User: The target is a tetratricopeptide repeat-containing protein from Nitrosomonas aestuarii: MKQLRGEFPDGLLDQAIEALQQGETDQADSLFQQIENEGEGHIKRVAEAAFQRGKIAQDAIRYTDALEHYENAVRLQPYNTLHLNEAGLLHHTLANYKKAIAYFELVLATLEKFLGKDHPNTRTVQTNLDAAQTALSQSQRD

The starting design is a 65-residue minibinder: SEEEEIYRKMAKLRDQIVDKIENYSDETLQKILNDPKKKEIREKHKDTDDILAFLEDLADFLKSQ

In silico complex, binder last:
């Protein structure tokens, strides 16, 4: 499944992203935590920091932590389709199929409206939604 | 700010939609996901940039089920 992308401003967020790209995951997590704790940053910056902490925790196979961070990002930017899609994918992995379906419906509705049905990102989210629906149906049989 | 208010309203509607979907029985959810009213709501809003109005209609539909 392919990830969706968002836009970021410069400064401390850029430093945190650079550390992550260099594989300095502990430093990156600390910088993202600093962004969240300052409380004076742009809502978009804080949401992106929470999202990146989710990715760091997920890569470390700390799925409960990752989900909490993704949910923080979703709460701060309910419009951000990349955040919703990644949170939905993790919910699916954790067998929270109804939550995954809900997030994928929100993403699909948004992307169909702004990108159209045939856009690759729209098709990807439709596939994610179909997979979650199928998984839910199969869980009923077991 | 105006942007903050829009985000707050969208977050509330998002939470309502998620809560409804999570609380349906599995059978009911499968029927609702295939309900033609969903497509009608998307068509009603296809020509606007106002995602808030779309989310309001979707939440109202789910609430009535």
């Amino acid at each position: 499944m392919k990830q969706l992308r968002g836009e970021f401003p410069d400064g401390l967020l850029d430093q945190a992203i650079e550390a992550l790209q260099q594989g300095e995951t502990d430093q990156a997590d600390s910088l993202f935590q600093q962004i969240e704790n300052e409380g004076e940053g742009h809502i978009k910056r804080v949401a992106e920091a929470a999202f990146q902490r989710g990715k760091i925790a997920q890569d470390a196979i700390r799925y409960t932590d990752a989900l909490e961070h993704y949910e923080n990002a979703v709460r701060l930017q309910p419009y951000n389709t990349l955040h919703l899609n990644e949170a939905g994918l993790l919910h699916h992995t954790l067998a929270n199929y109804k939550k995954a379906i809900a997030y994928f419906e929100l993403v699909l509705a948004t992307l169909e409206k702004f990108l159209g049905k045939d856009h690759p990102n729209t098709r990807t989210v439709q596939t994610n939604l179909d997979a979650a629906q199928t998984a839910l149906s199969q869980s009923q049989r077991d | 700010s105006e942007e903050e208010e829009i985000y707050r309203k969208m977050a509330k509607l998002r939470d309502q939609i998620v809560d409804k979907i999570e609380n349906y029985s599995d059978e009911t959810l499968q029927k609702i996901l295939n309900d033609p009213k969903k497509k009608e709501i998307r068509e009603k809003h296809k020509d606007t940039d106002d995602i808030l109005a779309f989310l309001e209609d979707l939440a109202d539909f789910l609430k009535s089920q």

Where do they meet?

Model: The site is mostly helical. The binder's first helix runs past target I43, P78, Y79, L106 and A102. Its second covers target K98, I101 and Q133, its third pairs positive side chains with target E105 and E112, and its fourth rests on target A109 and T110. All structures and binding effects here are computed predictions, not measurements.

User: Call the best design so far the parent. What does L33V do? L33, in binder helix 2, lies against target I101, E105 and Q133.

Model: It gives a predicted loss, so L33 stays. The model finds no reliable placement for this design. Valine is shorter and less comfortable in a helix, so it probably fills that space poorly.

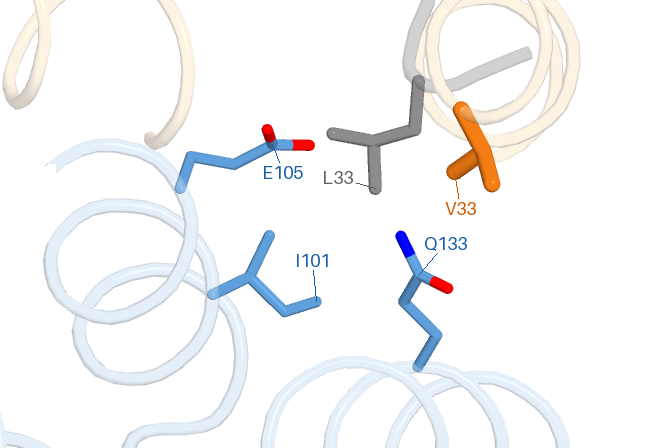
L33V beside target I101, E105 and Q133, with the old side chain gray, the new one orange and target residues blue. Each close-up shows one of several predicted models, with close polar atoms joined by dashes; the text goes by what most predictions agree on, which may be fewer bonds.

User: What about E4D+I17V in helix 1? E4 grazes target I43, and I17 rests on target L106.

Model: Predicted affinity is about the same, and the parent stands. D4 has no lasting contact, while V17 still reaches target L106, suggesting that isoleucine's extra methyl group adds little here.

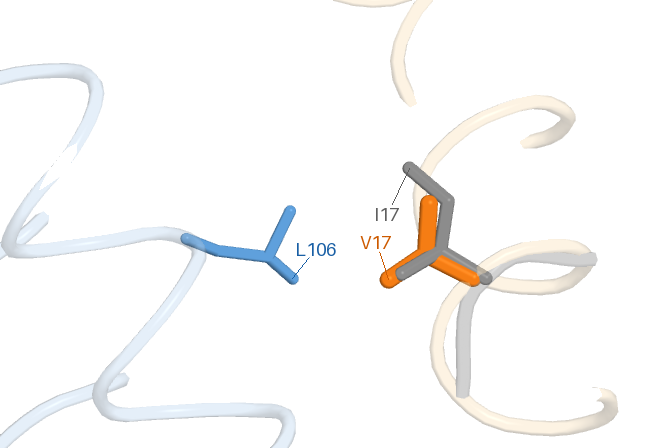
I17V beside target L106.

User: And N34K+H45Y+I51Y? N34 in helix 2 has no steady partner, H45 in helix 3 hydrogen-bonds to target K113 through its backbone, and I51 in helix 4 touches target T110.

Model: This design is predicted to bind better and becomes the parent. K34 brushes target Q133, and Y45 keeps the backbone bond. Y51 spreads across target Y79, T110, K113 and F114 and hydrogen-bonds to T110. Its broad ring and hydroxyl offer a plausible explanation, though no edit is isolated.

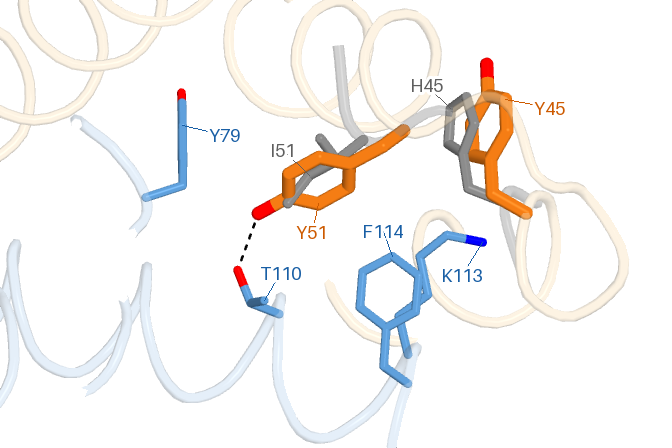
I51Y and H45Y with target Y79, T110, K113 and F114.

User: How does Y24N+L33Y+L55R fare? The backbone of loop residue Y24 bonds to target K98, L33 meets target I101, E105 and Q133, and L55 in helix 4 touches target Y79.

Model: Predicted affinity is far lower, so the parent is kept. No dependable pose emerges. Tyrosine may crowd position 33, and arginine puts charge into a nonpolar contact, but any of the three could be responsible.

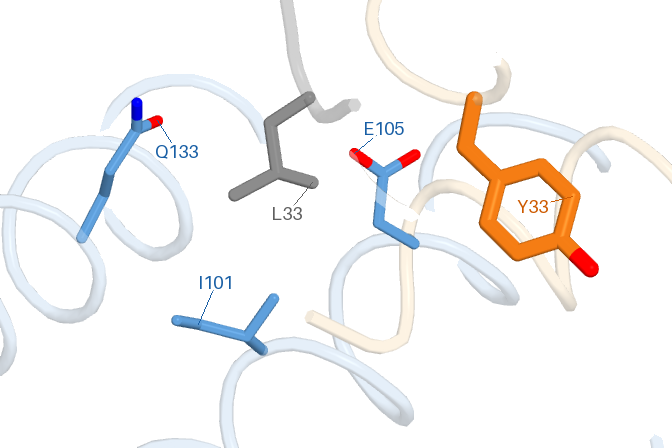
L33Y laid onto the parent's pose, near target I101, E105 and Q133.

User: What of E22Y+K38L+K46Y? E22 in helix 1 lies against target K99. In helix 3, K38 forms a salt bridge with target E105, and K46 has no steady contact.

Model: That is a large predicted loss, and the edits are dropped. The binder's position is uncertain. Removing charges that complement target K99 and E105 may contribute.

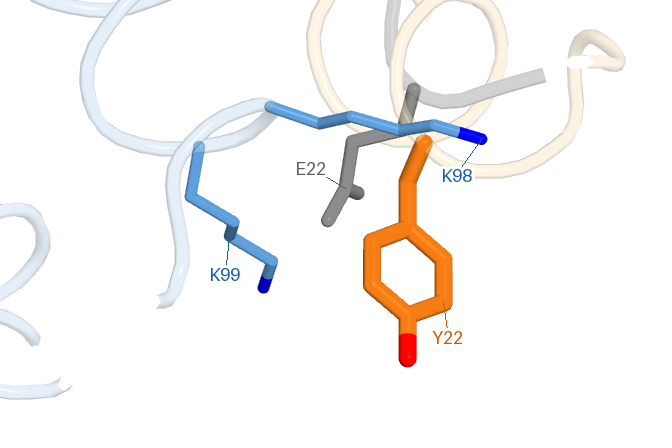
E22Y near target K98 and K99.

User: Does Q30I matter? In the parent, this helix 2 glutamine only skims target Q133, L136 and S137.

Model: Predicted binding hardly changes, so Q30 remains. I30 settles against target S137, while binder R14 loses its hydrogen bond to the backbone of target V74. These changes may offset each other, or both may be minor.

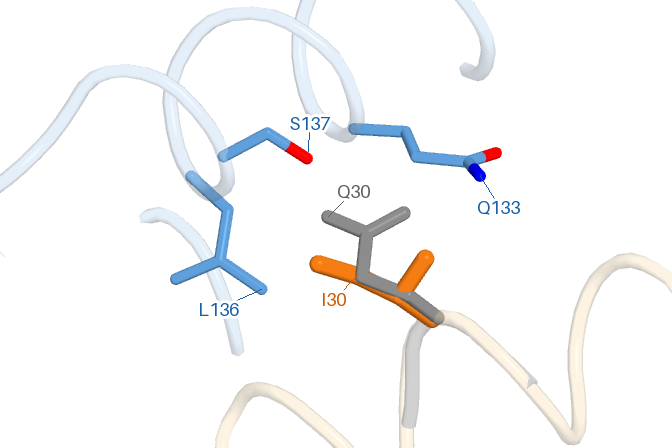
Q30I with target Q133, L136 and S137.

User: Consider S25E+R42Y+Y45W. Loop residue S25 grazes target K98, R42 in helix 3 forms a salt bridge with target E112, and Y45 has its backbone bond to target K113.

Model: By the model, this design is far less likely to bind, and the parent stays. There is no trustworthy pose to inspect. Tyrosine cannot replace arginine's charge pairing, which is one possible cause among three edits.

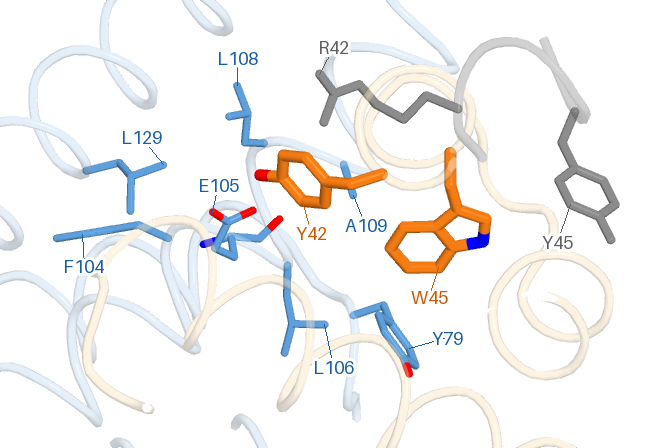
R42Y and Y45W laid onto the parent's pose, with target residues including Y79, E105, L108 and A109.

User: What about E22D alone, shortening the side chain that lies against target K99?

Model: It is predicted to strengthen binding and is carried forward. D22 still touches target K99, but contacts shift along helix 1: Y7 meets target I43, M10 moves from target Y79 to P78, and A11 from target P78 to R75. The shorter acid may let the helix seat better while keeping negative charge near the lysine.

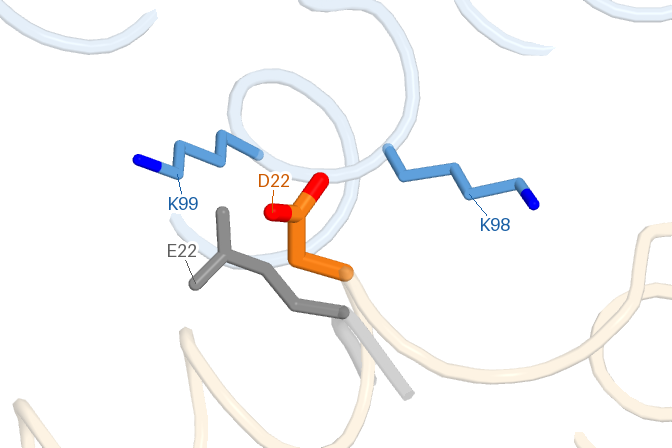
E22D near target K98 and K99.

User: And D35S? D35 sits in the loop after helix 2, with no steady target contact.

Model: Predicted affinity is higher, so S35 joins the parent. Serine has no steady partner either, and binder Y7 leaves target I43. The contacts do not explain this gain.

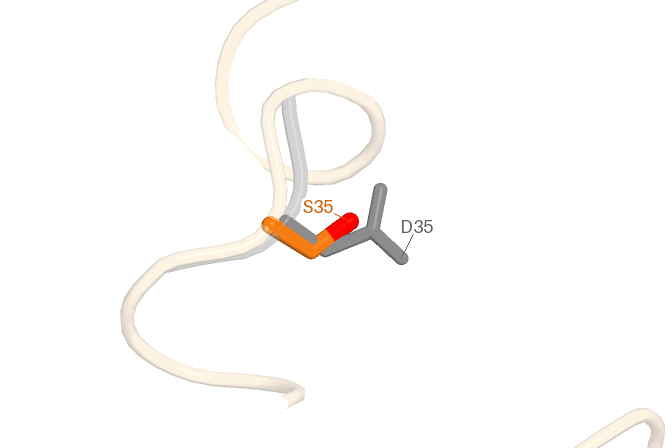
D35S, with no target residue close enough to be drawn.

User: What happens with E4W+L29W? E4 lightly touches target E40 and I43, while L29 in helix 2 rests on target K98.

Model: The pair is predicted to bind far worse and is discarded. The model cannot place the binder with confidence. Tryptophan may be too bulky at position 29, although its effect cannot be separated from that of E4W.

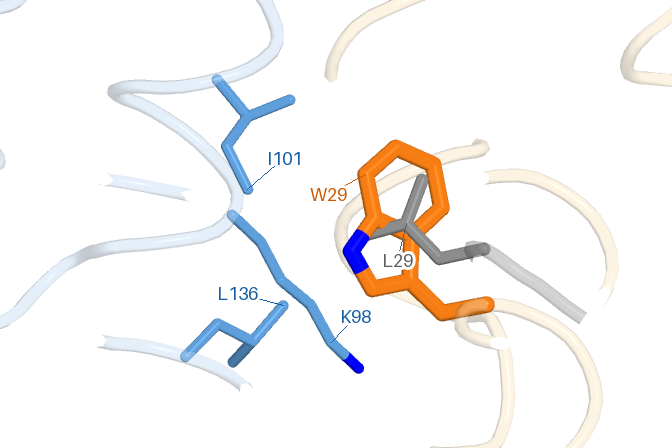
L29W with target K98, I101 and L136.

User: How about R42A+D49E? R42 now forms salt bridges with target E105 and E112 and touches A109. Loop residue D49 grazes target K113.

Model: A large predicted loss leaves the parent in place. A42 has no lasting hold on the target, E49 still only grazes K113, and helix 1 contacts rearrange. Losing arginine's reach to both glutamates is the likeliest cause, though it is not isolated.

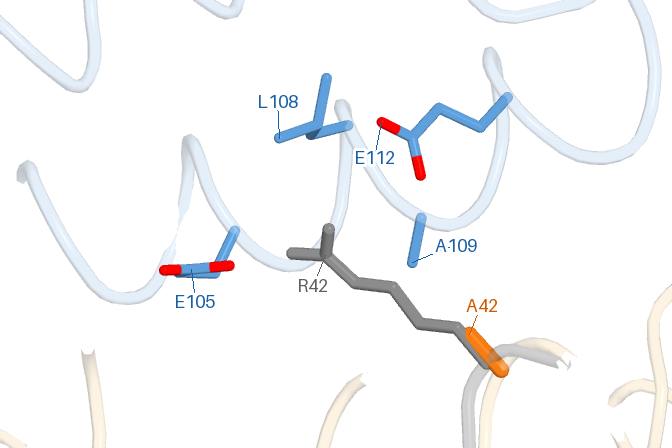
R42A with target E105, L108, A109 and E112.

User: And L33N+D49G+F54I? L33 covers target I101, E105 and Q133, D49 skims target K113, and F54 in helix 4 lies on target A109.

Model: These edits are predicted to weaken binding and are not kept. N33 retains only target Q133, G49 makes a backbone hydrogen bond to target K113, and I54 contacts K113 instead of A109. Polar asparagine probably suits target I101 poorly. That fits the preference for leucine suggested by L33V, but the other edits may contribute.

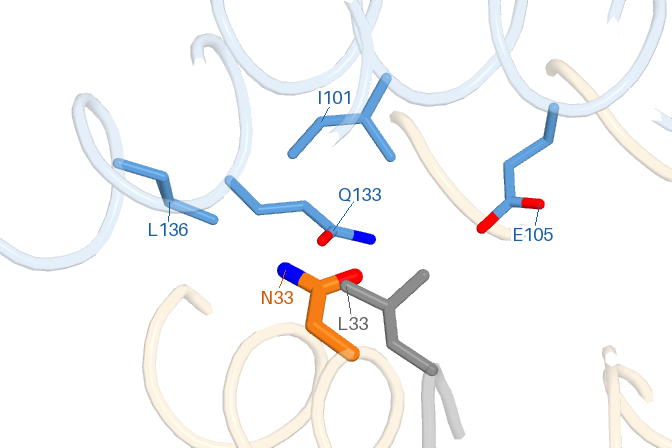
L33N with target I101, E105, Q133 and L136.

User: What does K46M+L58F do? K46 now just reaches target K113, and L58 in helix 4 just reaches target L106.

Model: It brings a predicted gain and becomes the parent. M46 lies along target K113 and bonds to it through its own backbone, while F58 presses on target L106. Binder Y45 also settles against K113, though binder D26 loses a hydrogen bond to target Q140. Methionine may relieve repulsion between lysines, and phenylalanine may fill a nonpolar gap. Either or both could help.

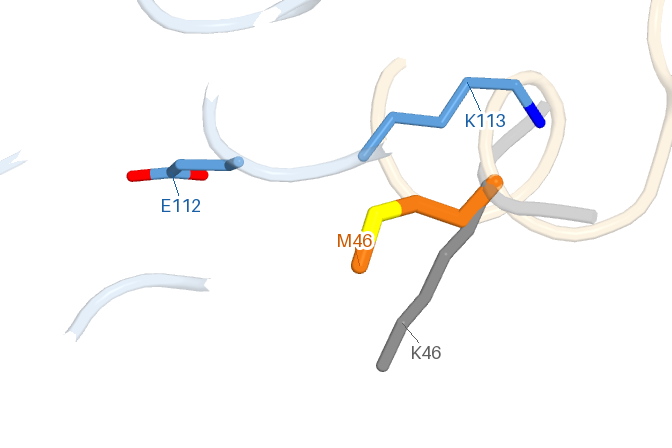
K46M beside target E112 and K113.

User: What about Y7I+D26A+Y45W? Y7 touches target I43. D26 in helix 2 forms a salt bridge with target K98 and touches L136, while Y45 leans on and bonds to target K113.

Model: By the model, this design is more likely to bind, and all three edits carry forward. I7 meets target P78, and A26 touches target L136 and Q140 without the salt bridge. W45 keeps the backbone bond, covers target A109, K113 and F114, and hydrogen-bonds to the backbone of A109. Binder L29 also gains target I101. Together, the added contacts may outweigh the lost charge pair.

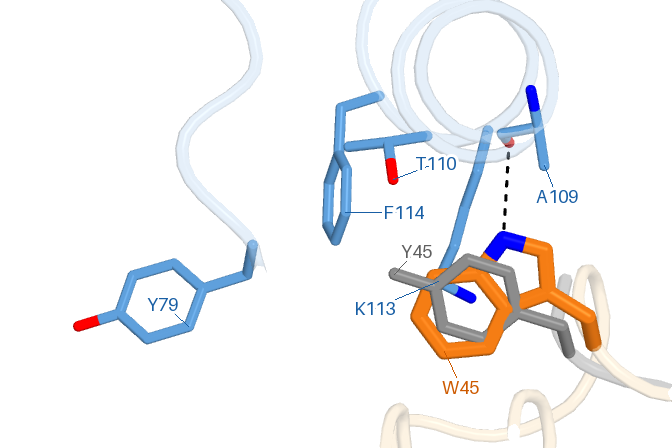
Y45W with target Y79, A109, T110, K113 and F114.

User: And I7V+D22R+K38E? I7 rests on target P78, D22 touches target K99, and K38 pairs with target E105.

Model: Predicted affinity is much lower, so the parent holds. No reliable pose is found. Repulsion is a reasonable guess, since R22 would face target K99 and E38 would face target E105, but the separate effects are unknown.

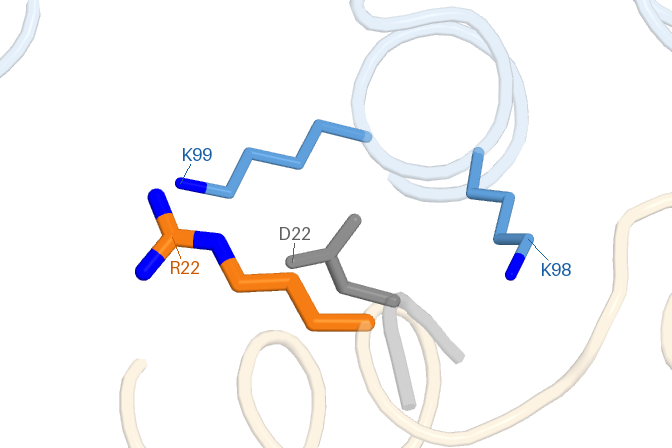
D22R laid onto the parent's pose, near target K98 and K99.

User: How does R14V+D15E in helix 1 fare? R14 forms a salt bridge with target E71, touches V74 and Y103, and hydrogen-bonds to Y103. D15 has no steady partner.

Model: The design is predicted to bind better and replaces the parent. V14 sits against target L106, while E15 stays unengaged. Binder I7 gains target Y79, and binder Y51 hydrogen-bonds to the backbone of target P78. A compact nonpolar residue may let neighboring positions fit more closely, though D15E could also contribute.

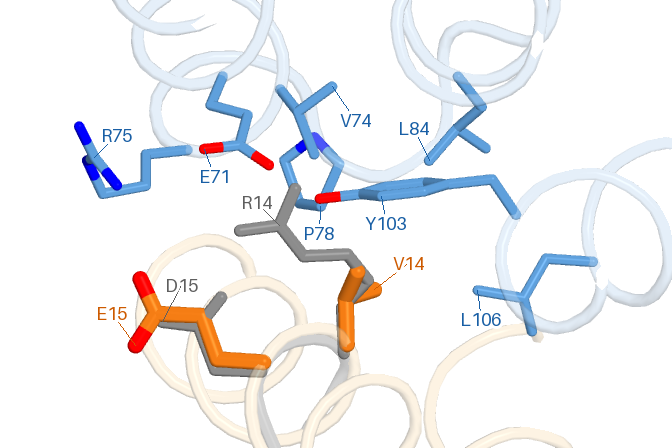
R14V and D15E with target residues including E71, V74, P78, Y103 and L106.

User: Which design is best overall?

Model: That last one, which is predicted to bind far better than the start and has a confidently modelled interface. It carries Y7I+R14V+D15E+E22D+D26A+N34K+D35S+H45W+K46M+I51Y+L58F.

Its sequence is: SEEEEIIRKMAKLVEQIVDKIDNYSAETLQKILKSPKKKEIREKWMDTDDYLAFLEDFADFLKSQ

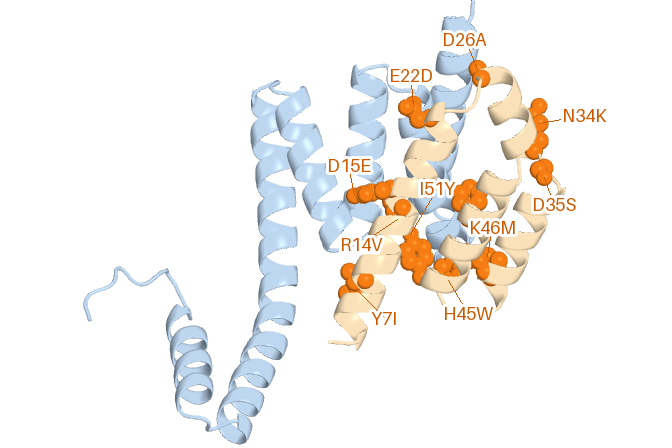
The whole final complex, with the target pale blue, the binder pale orange and side chains that differ from the start as orange spheres.

User: What does this target want from a binder?

Model: The predictions favor nonpolar cover for target P78, Y79 and L106, supplied by compact binder I7 and V14 and aromatic Y51 and F58. Around target A109 and K113, they favor the large uncharged side chains of binder W45, M46 and F54, along with backbone hydrogen bonds to K113. Binder leucines 29 and 33 suit the patch around target I101.

They also favor matching charges: binder K38 and R42 facing target E105 and E112, and a short acid at binder position 22 beside target K99. Not every salt bridge seems necessary, since those of binder R14 and D26 disappear in designs with predicted gains.

The predictions argue against replacing binder L33, putting tryptophan at 29, or removing or reversing the charges at 22, 38 and 42. Most of this rests on combined edits, so the clearest single-position preferences at the interface are leucine over valine at 33 and aspartate over glutamate at 22.